Scientist: The target is the HTH HARE-type domain-containing protein from Phycisphaerales.

Target sequence: MSRALVRVSYQDLVAEMRRRQRSVGALEAKRAKLLKQLRELDRTIKTLAGKGTGAPSARGGGRAKNAMTLTQALEKVLSNKTMTVTDAADAVKDAGYRTNSNNFRTQVNIALIKSGKFKRVGRGQYTVK

Starting minibinder sequence: SSFFDFSDEKKMEIFLEYIENEREEAGDTSPLTLDAMIADLITFLAGAEELAAQEAAVEAAQNQ

The predicted pose of the binder on its target:
Amino acid sequence: MSRALVRVSYQDLVAEMRRRQRSVGALEAKRAKLLKQLRELDRTIKTLAGKGTGAPSARGGGRAKNAMTLTQALEKVLSNKTMTVTDAADAVKDAGYRTNSNNFRTQVNIALIKSGKFKRVGRGQYTVK
Amino acid sequence: SSFFDFSDEKKMEIFLEYIENEREEAGDTSPLTLDAMIADLITFLAGAEELAAQEAAVEAAQNQ
């Protein structure tokens, strides 16, 4: 199925995304209720089995503290190097950039594109301009 | 500047390059569909929000 997607505006995409999110809202509420019920059953099973455990996972919603922006960290690791988005994400973490995001690779992808500090040298590969 | 400060045209350009990067790394040569673009947009916007928050946090810390 080839459509001329160049005709689709950003606003049209966002509007369609929002329409779809509203359509699933009731299902998401139902899912959340069922997940709560599952957690209650898990606790009851553990209580009847005589186990008192369950370290609550730390919610990764708070921002990690970094001394520099992601763009600055990317400039350091891409100095005189060319990397894909995935490799760049791994390299900044290896260099000490702190993140608890489930979606960090997306952040790196966006930073490489939007910052004006990097050039694309083909196949999703970037280096410093 | 934050992704959210760009014009709609620039936002679309950034998003399409993001999709191209994702597809190239995955080896995905299938036709791009609207359904796939919407799924990608959800992930993309979540990442853009996180990036903007991190940029703001670093700026605030540097003003100490």

All structures and binding effects here are computed predictions, not measurements. What does E50->M do in the binder's second helix?

Colleague: Predicted binding is essentially unchanged, so the starting design remains our reference, the best so far. Glutamate hydrogen-bonds to target S101 and Q107, whereas methionine rests against N103 and Q107. The new packing may offset the lost bonds.

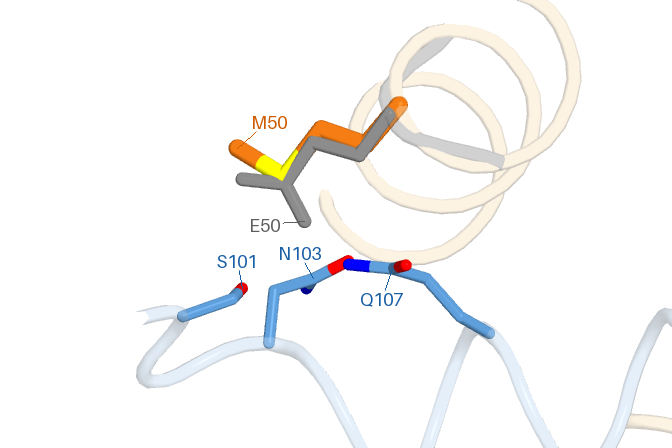
E50->M near target S101, N103 and Q107, with the old side chain gray, the new one orange and target residues blue. In every panel, a dashed line is a polar contact in that particular model; the description keeps to bonds found in a majority of the models.

Scientist: What about L41->H, in the same helix?

Colleague: It is predicted to improve binding and becomes the reference. Leucine lies against target L13, V14 and M17. Histidine gives up V14 but reaches target Y10 and hydrogen-bonds to it. That may outweigh the contacts that binder M12, M37 and I38 lose with target L13.

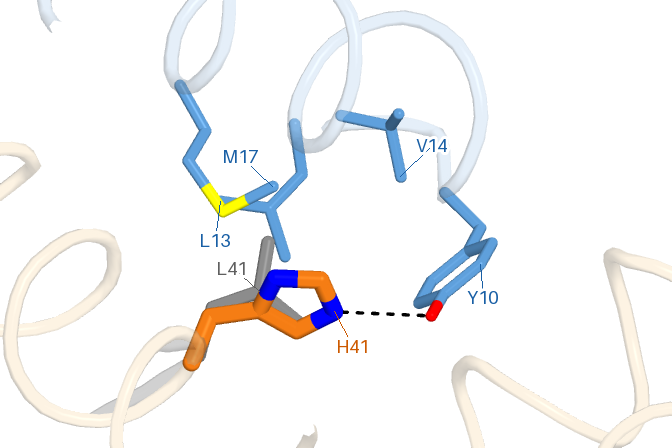
L41->H beside target Y10, L13, V14 and M17.

Scientist: How does E22->I/T43->I/A61->E fare, spanning both helices?

Colleague: It brings a predicted gain, and all three substitutions carry forward. Binder position 22 loses a salt bridge to target R105 and a hydrogen bond to N109. Position 43 keeps its hydrogen bond to target N103, which uses the binder's backbone. E61 forms a salt bridge with target K65, where alanine had no steady contact. That charge pair could help, but no substitution is isolated here.

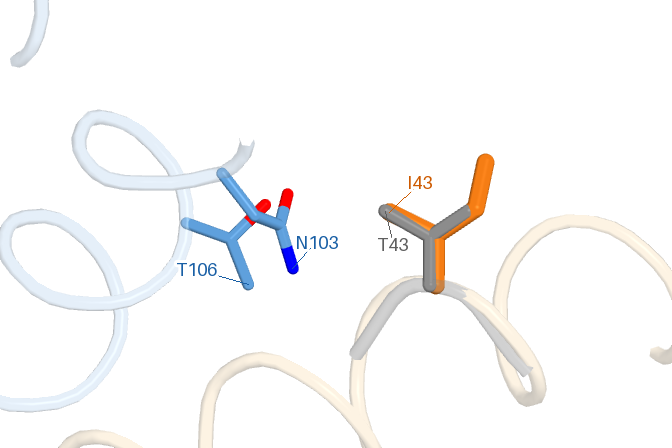
T43->I with target N103 and T106.

Scientist: And K10->E/H41->L/Q54->E?

Colleague: This design is predicted to stabilize the complex and becomes the reference. Binder position 10, in the first helix, has no lasting target contact either way. Leucine returns to 41, trading target Y10 for V14. In the second helix, E54 keeps glutamine's hydrogen bond to target Y97 while adding one to N66 and a salt bridge to R63. Since histidine was favored at 41 earlier, E54 is a plausible source of the gain, though the effects are mixed together.

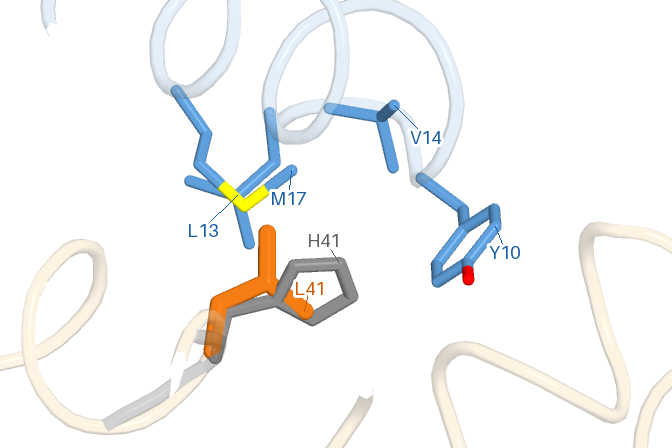
H41->L among target Y10, L13, V14 and M17.

Scientist: What happens with E50->Y?

Colleague: Tyrosine is predicted to impair binding. It touches target S101 and Q107 without glutamate's hydrogen bonds, and binder E54, A57 and E61 each lose some contact with target R63. Methionine gave up the same hydrogen bonds harmlessly in the starting design, so the ring's bulk or the disturbance around R63 seems a likelier cause.

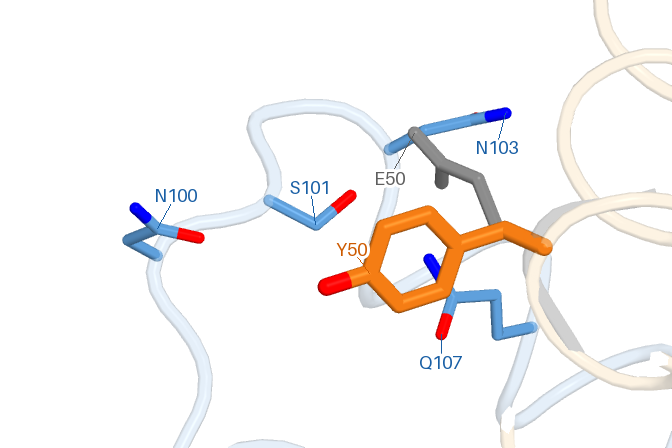
E50->Y near target N100, S101, N103 and Q107.

Scientist: What comes of M12->V/F15->L/E54->W?

Colleague: A large predicted loss. In the reference, binder M12 and F15 in the first helix cover target L13, M12 also meets Y10, and E54 bonds to target R63, N66 and Y97. The variant cannot be placed reliably on the target, so its contacts are unknown. Shrinking the hydrophobic side chains while removing the charge may weaken both patches.

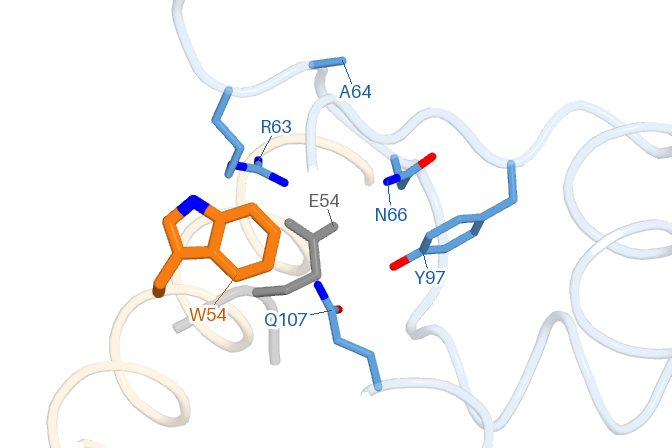
E54->W, with the variant laid onto the earlier design's pose, beside target R63, A64, N66, Y97 and Q107.

Scientist: Where does E20->D/I38->Y/E61->R land?

Colleague: About level in predicted binding, so the reference stays. Binder position 20 only grazes target R120 either way. Y38, in the second helix, keeps isoleucine's contacts with target L13, E16 and R20 but loses M17. E61, which pairs with target R63 in this reference, becomes an arginine that lies against K65 and hydrogen-bonds to the N66 backbone. Gains and losses may cancel.

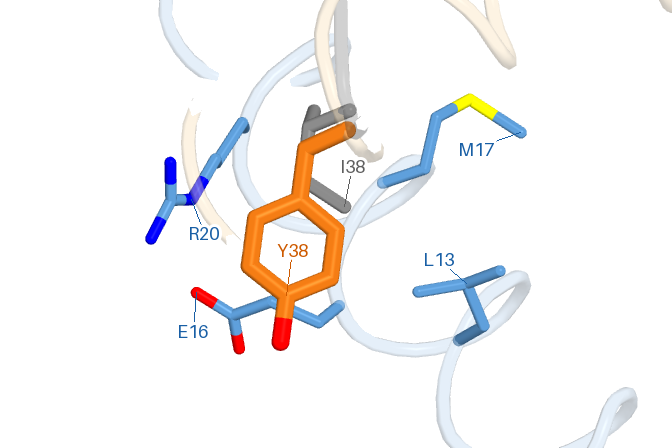
I38->Y with target L13, E16, M17 and R20.

Scientist: What about E24->D, in the first helix?

Colleague: It is predicted to be neutral and is not kept. The shorter acid preserves the salt bridge to target R120 and the hydrogen bond to the G124 backbone. It adds a salt bridge to R123, while binder E54 loses some packing against target R63. Either acid seems to suit this basic patch.

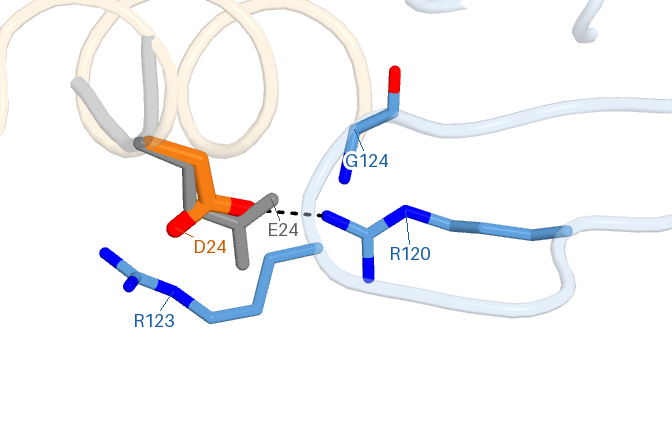
E24->D beside target R120, R123 and G124.

Scientist: And E54->H on its own?

Colleague: That is predicted to destabilize the complex severely. Histidine still hydrogen-bonds to target Y97 and touches N66, but the N66 hydrogen bond and R63 salt bridge disappear. Binder A57 and E61 lose R63 too. This suggests that the carboxylate at 54 holds the target's loop arginine where other binder residues can reach it, a job a mostly neutral histidine would do poorly.

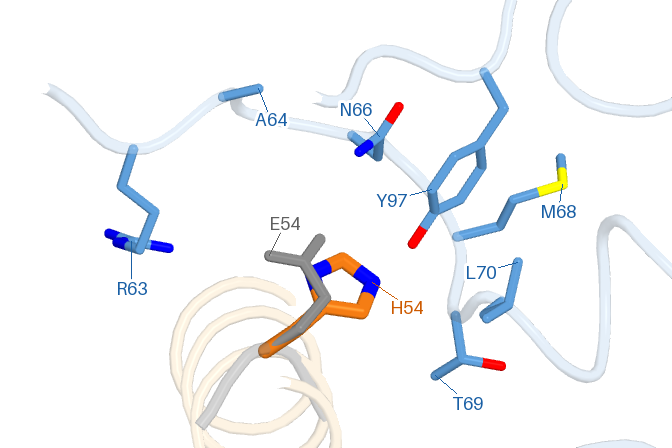
E54->H among target R63, A64, N66, M68, T69, L70 and Y97.

Scientist: How does I14->L/E17->K/I43->T compare?

Colleague: It is a predicted loss. Binder L14 keeps contact with target I113 and K114, and T43 keeps the backbone bond to target N103. The clearer change is at 17 in the first helix, where lysine still touches target I113 but loses R120 and the hydrogen bond to Y126. A positive charge near that arginine may be unfavorable, although the other substitutions could contribute.

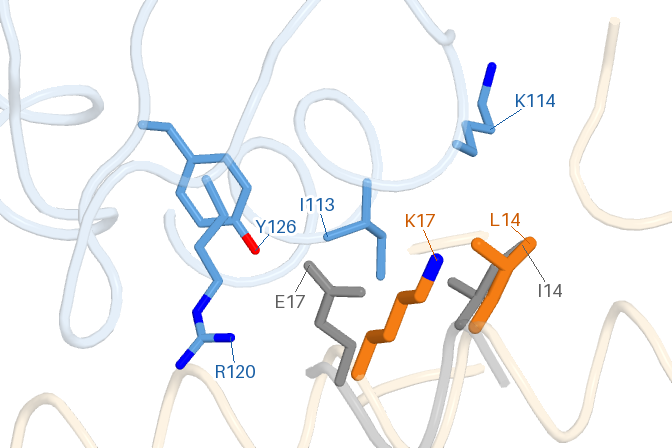
E17->K and I14->L with target I113, K114, R120 and Y126.

Scientist: What does I38->K/L51->F/E55->W do, all in the second helix?

Colleague: It is predicted to impair binding greatly, and the binder shifts on the target. K38 retains only target E16, leaving L13, M17 and R20. F51 keeps target I110, A111 and K114 but loses L70 and Q107. W55 gives up the salt bridge to target K114 and merely brushes T71. Charge on a partly hydrophobic patch and bulkier rings could each spoil the fit.

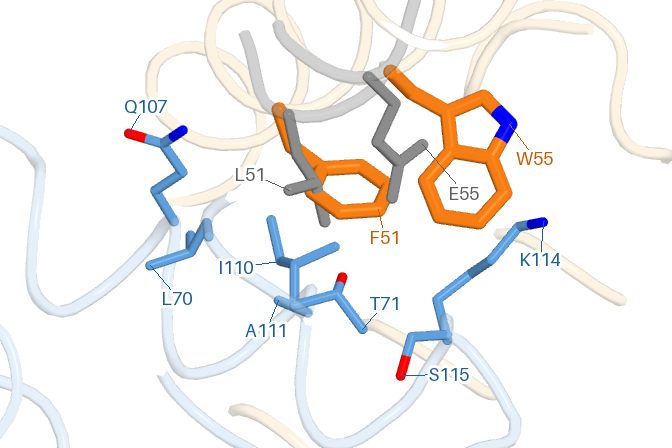
L51->F and E55->W near target L70, T71, Q107, I110, A111, K114 and S115.

Scientist: And Y18->Q/I42->M/I43->P?

Colleague: The predicted loss is large. In the binder's first helix, Q18 still engages target N109 but loses tyrosine's packing and hydrogen bond with T106. M42 keeps target M17 and adds Q21. P43 loses the backbone bond to target N103. Proline has no amide hydrogen and can distort a helix, so it is a reasonable suspect, as is the missing aromatic ring.

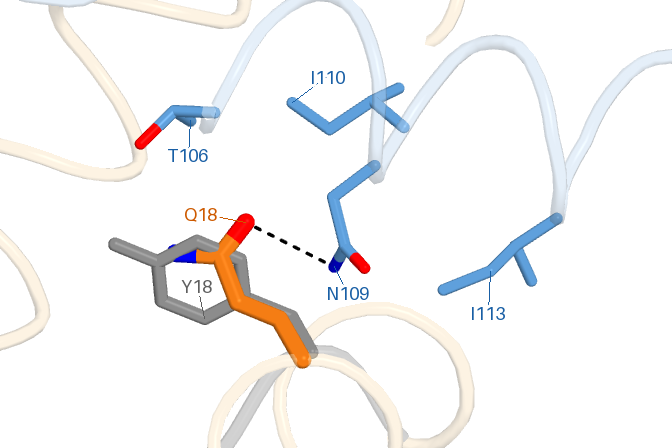
Y18->Q beside target T106, N109, I110 and I113.

Scientist: What is the outcome for F15->L/E25->H/A57->V?

Colleague: Together they are predicted to destabilize the complex markedly. Binder L15 loses phenylalanine's contact with target L13, and V57 scarcely reaches target R63, which alanine sat against. H25, in the first helix, still hydrogen-bonds to target T86 and now touches R105, but loses glutamate's bonds to the V85 and T86 backbone. Binder Y18 and N21 lose hydrogen bonds too, so the damage may be spread out.

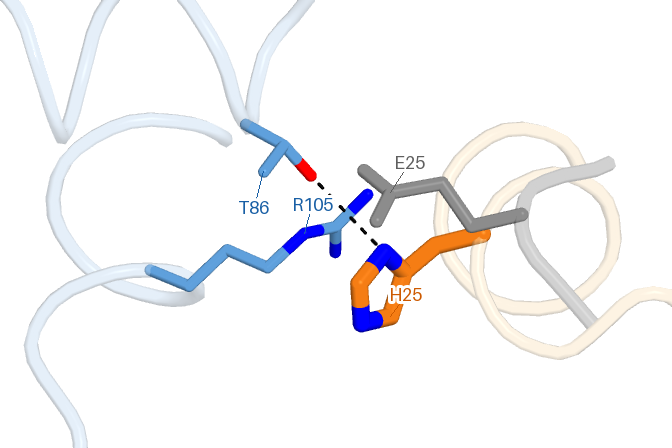
E25->H, with the old binder laid onto the new pose, near target T86 and R105.

Scientist: How about E20->W/I38->M/A57->D?

Colleague: This combination is predicted to impair binding. Binder W20 hardly engages the target, and M38 meets the same residues as isoleucine. D57 makes a salt bridge to target R63, but binder E54 and E61 lose theirs. The added acid may simply compete for an arginine that already has partners.

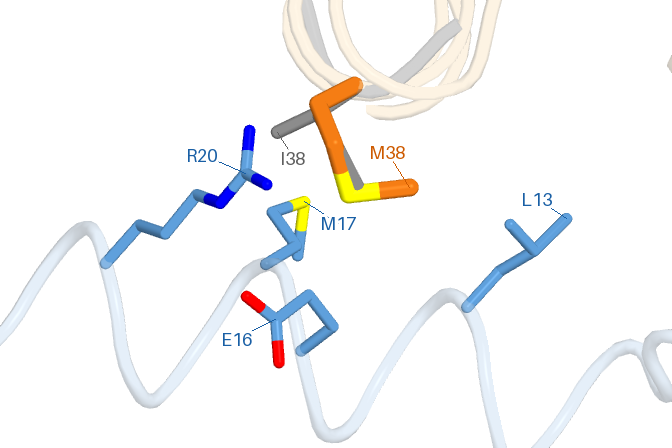
I38->M with target L13, E16, M17 and R20.

Scientist: What does L16->D change in the first helix?

Colleague: Predicted binding hardly moves, and the reference stands. Leucine has no steady target contact, while aspartate forms a salt bridge with target R3. The contacts do not explain the lack of benefit, though aspartate's poor helix propensity may offset the new pair.

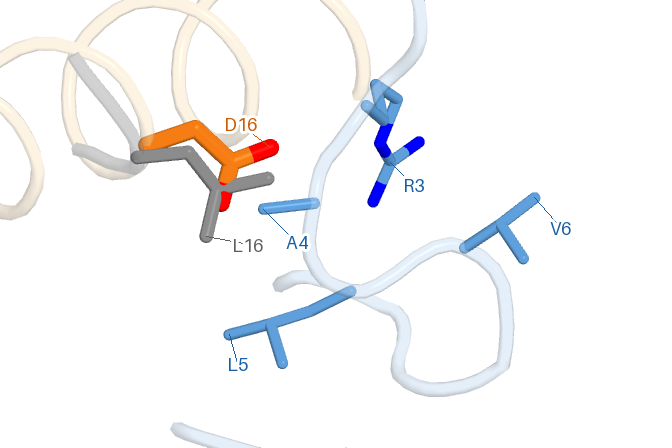
L16->D near target R3, A4, L5 and V6.

Scientist: And M12->Y/E20->Q/L51->A?

Colleague: That design shows a steep predicted loss. Binder Y12 keeps target Y10 and hydrogen-bonds to the V8 backbone but leaves L13. Q20 settles against target M1 and R120. A51 retains only target Q107, losing L70, I110, A111 and K114. The added contacts apparently fail to repay the lost hydrophobic packing.

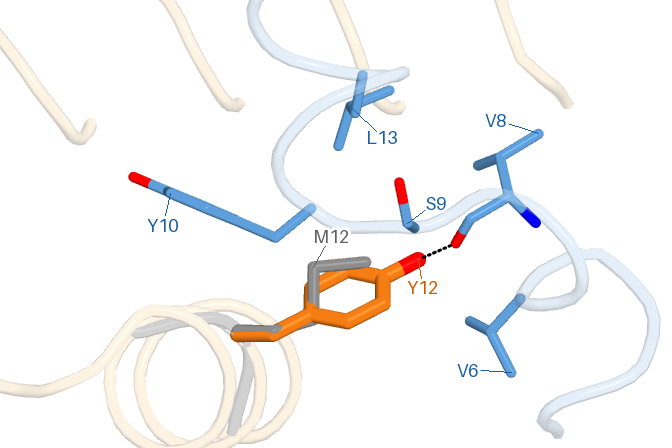
M12->Y beside target V6, V8, S9, Y10 and L13.

Scientist: What about L51->Q alone?

Colleague: Glutamine is predicted to destabilize the complex. It hydrogen-bonds to target K114 and the Q107 backbone and still touches I110, but loses L70 and A111. Polar bonds seem a poor exchange for leucine's fit in this largely nonpolar site.

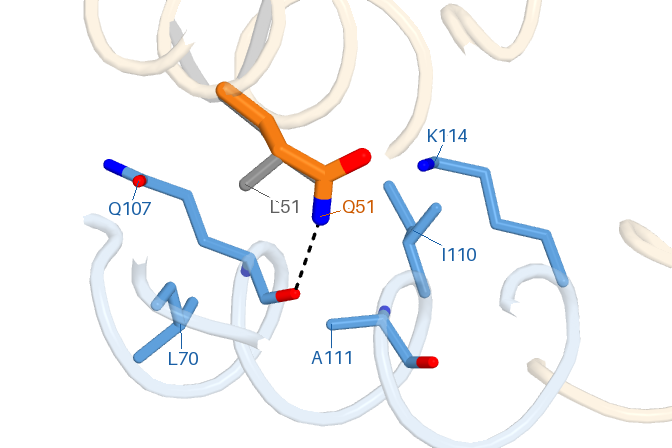
L51->Q among target L70, Q107, I110, A111 and K114.

Scientist: Which design is best overall?

Colleague: The one carrying K10->E/E22->I/T43->I/Q54->E/A61->E, with leucine restored at 41. It is predicted to bind far better than the start, and its interface is modelled with confidence.

Final sequence: SSFFDFSDEEKMEIFLEYIENIREEAGDTSPLTLDAMIADLIIFLAGAEELAAEEAAVEAEQNQ

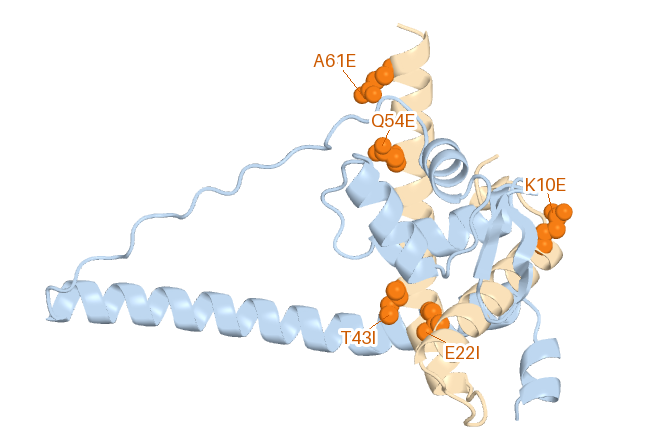
The whole final complex, with the target pale blue, the binder pale orange and side chains that differ from the start as orange spheres.

Scientist: So what does this target want from a binder?

Colleague: The predictions most clearly favor glutamate at binder 54, facing target R63, N66 and Y97, and leucine at 51, against target L70, I110 and A111. Single substitutions support both.

With less certainty, they favor hydrophobic binder residues at 12, 15 and 38 around target L13, and tyrosine at 18 against target T106 and N109. They also favor binder glutamates at 17, 25 and 55, for target Y126, the V85 and T86 backbone, and K114 respectively. Those positions change only in combinations. There is latitude elsewhere in the binder: either acid at 24, glutamate or methionine at 50, and leucine or histidine at 41, with histidine ahead in the only direct comparison.

The predictions argue against histidine at 54, glutamine at 51 and tyrosine at 50. More tentatively, they disfavor resizing 51, proline at 43, lysine at 17 or 38, and a competing acid at 57. An added salt bridge or hydrogen bond does not ensure a predicted gain, especially when it displaces existing contacts.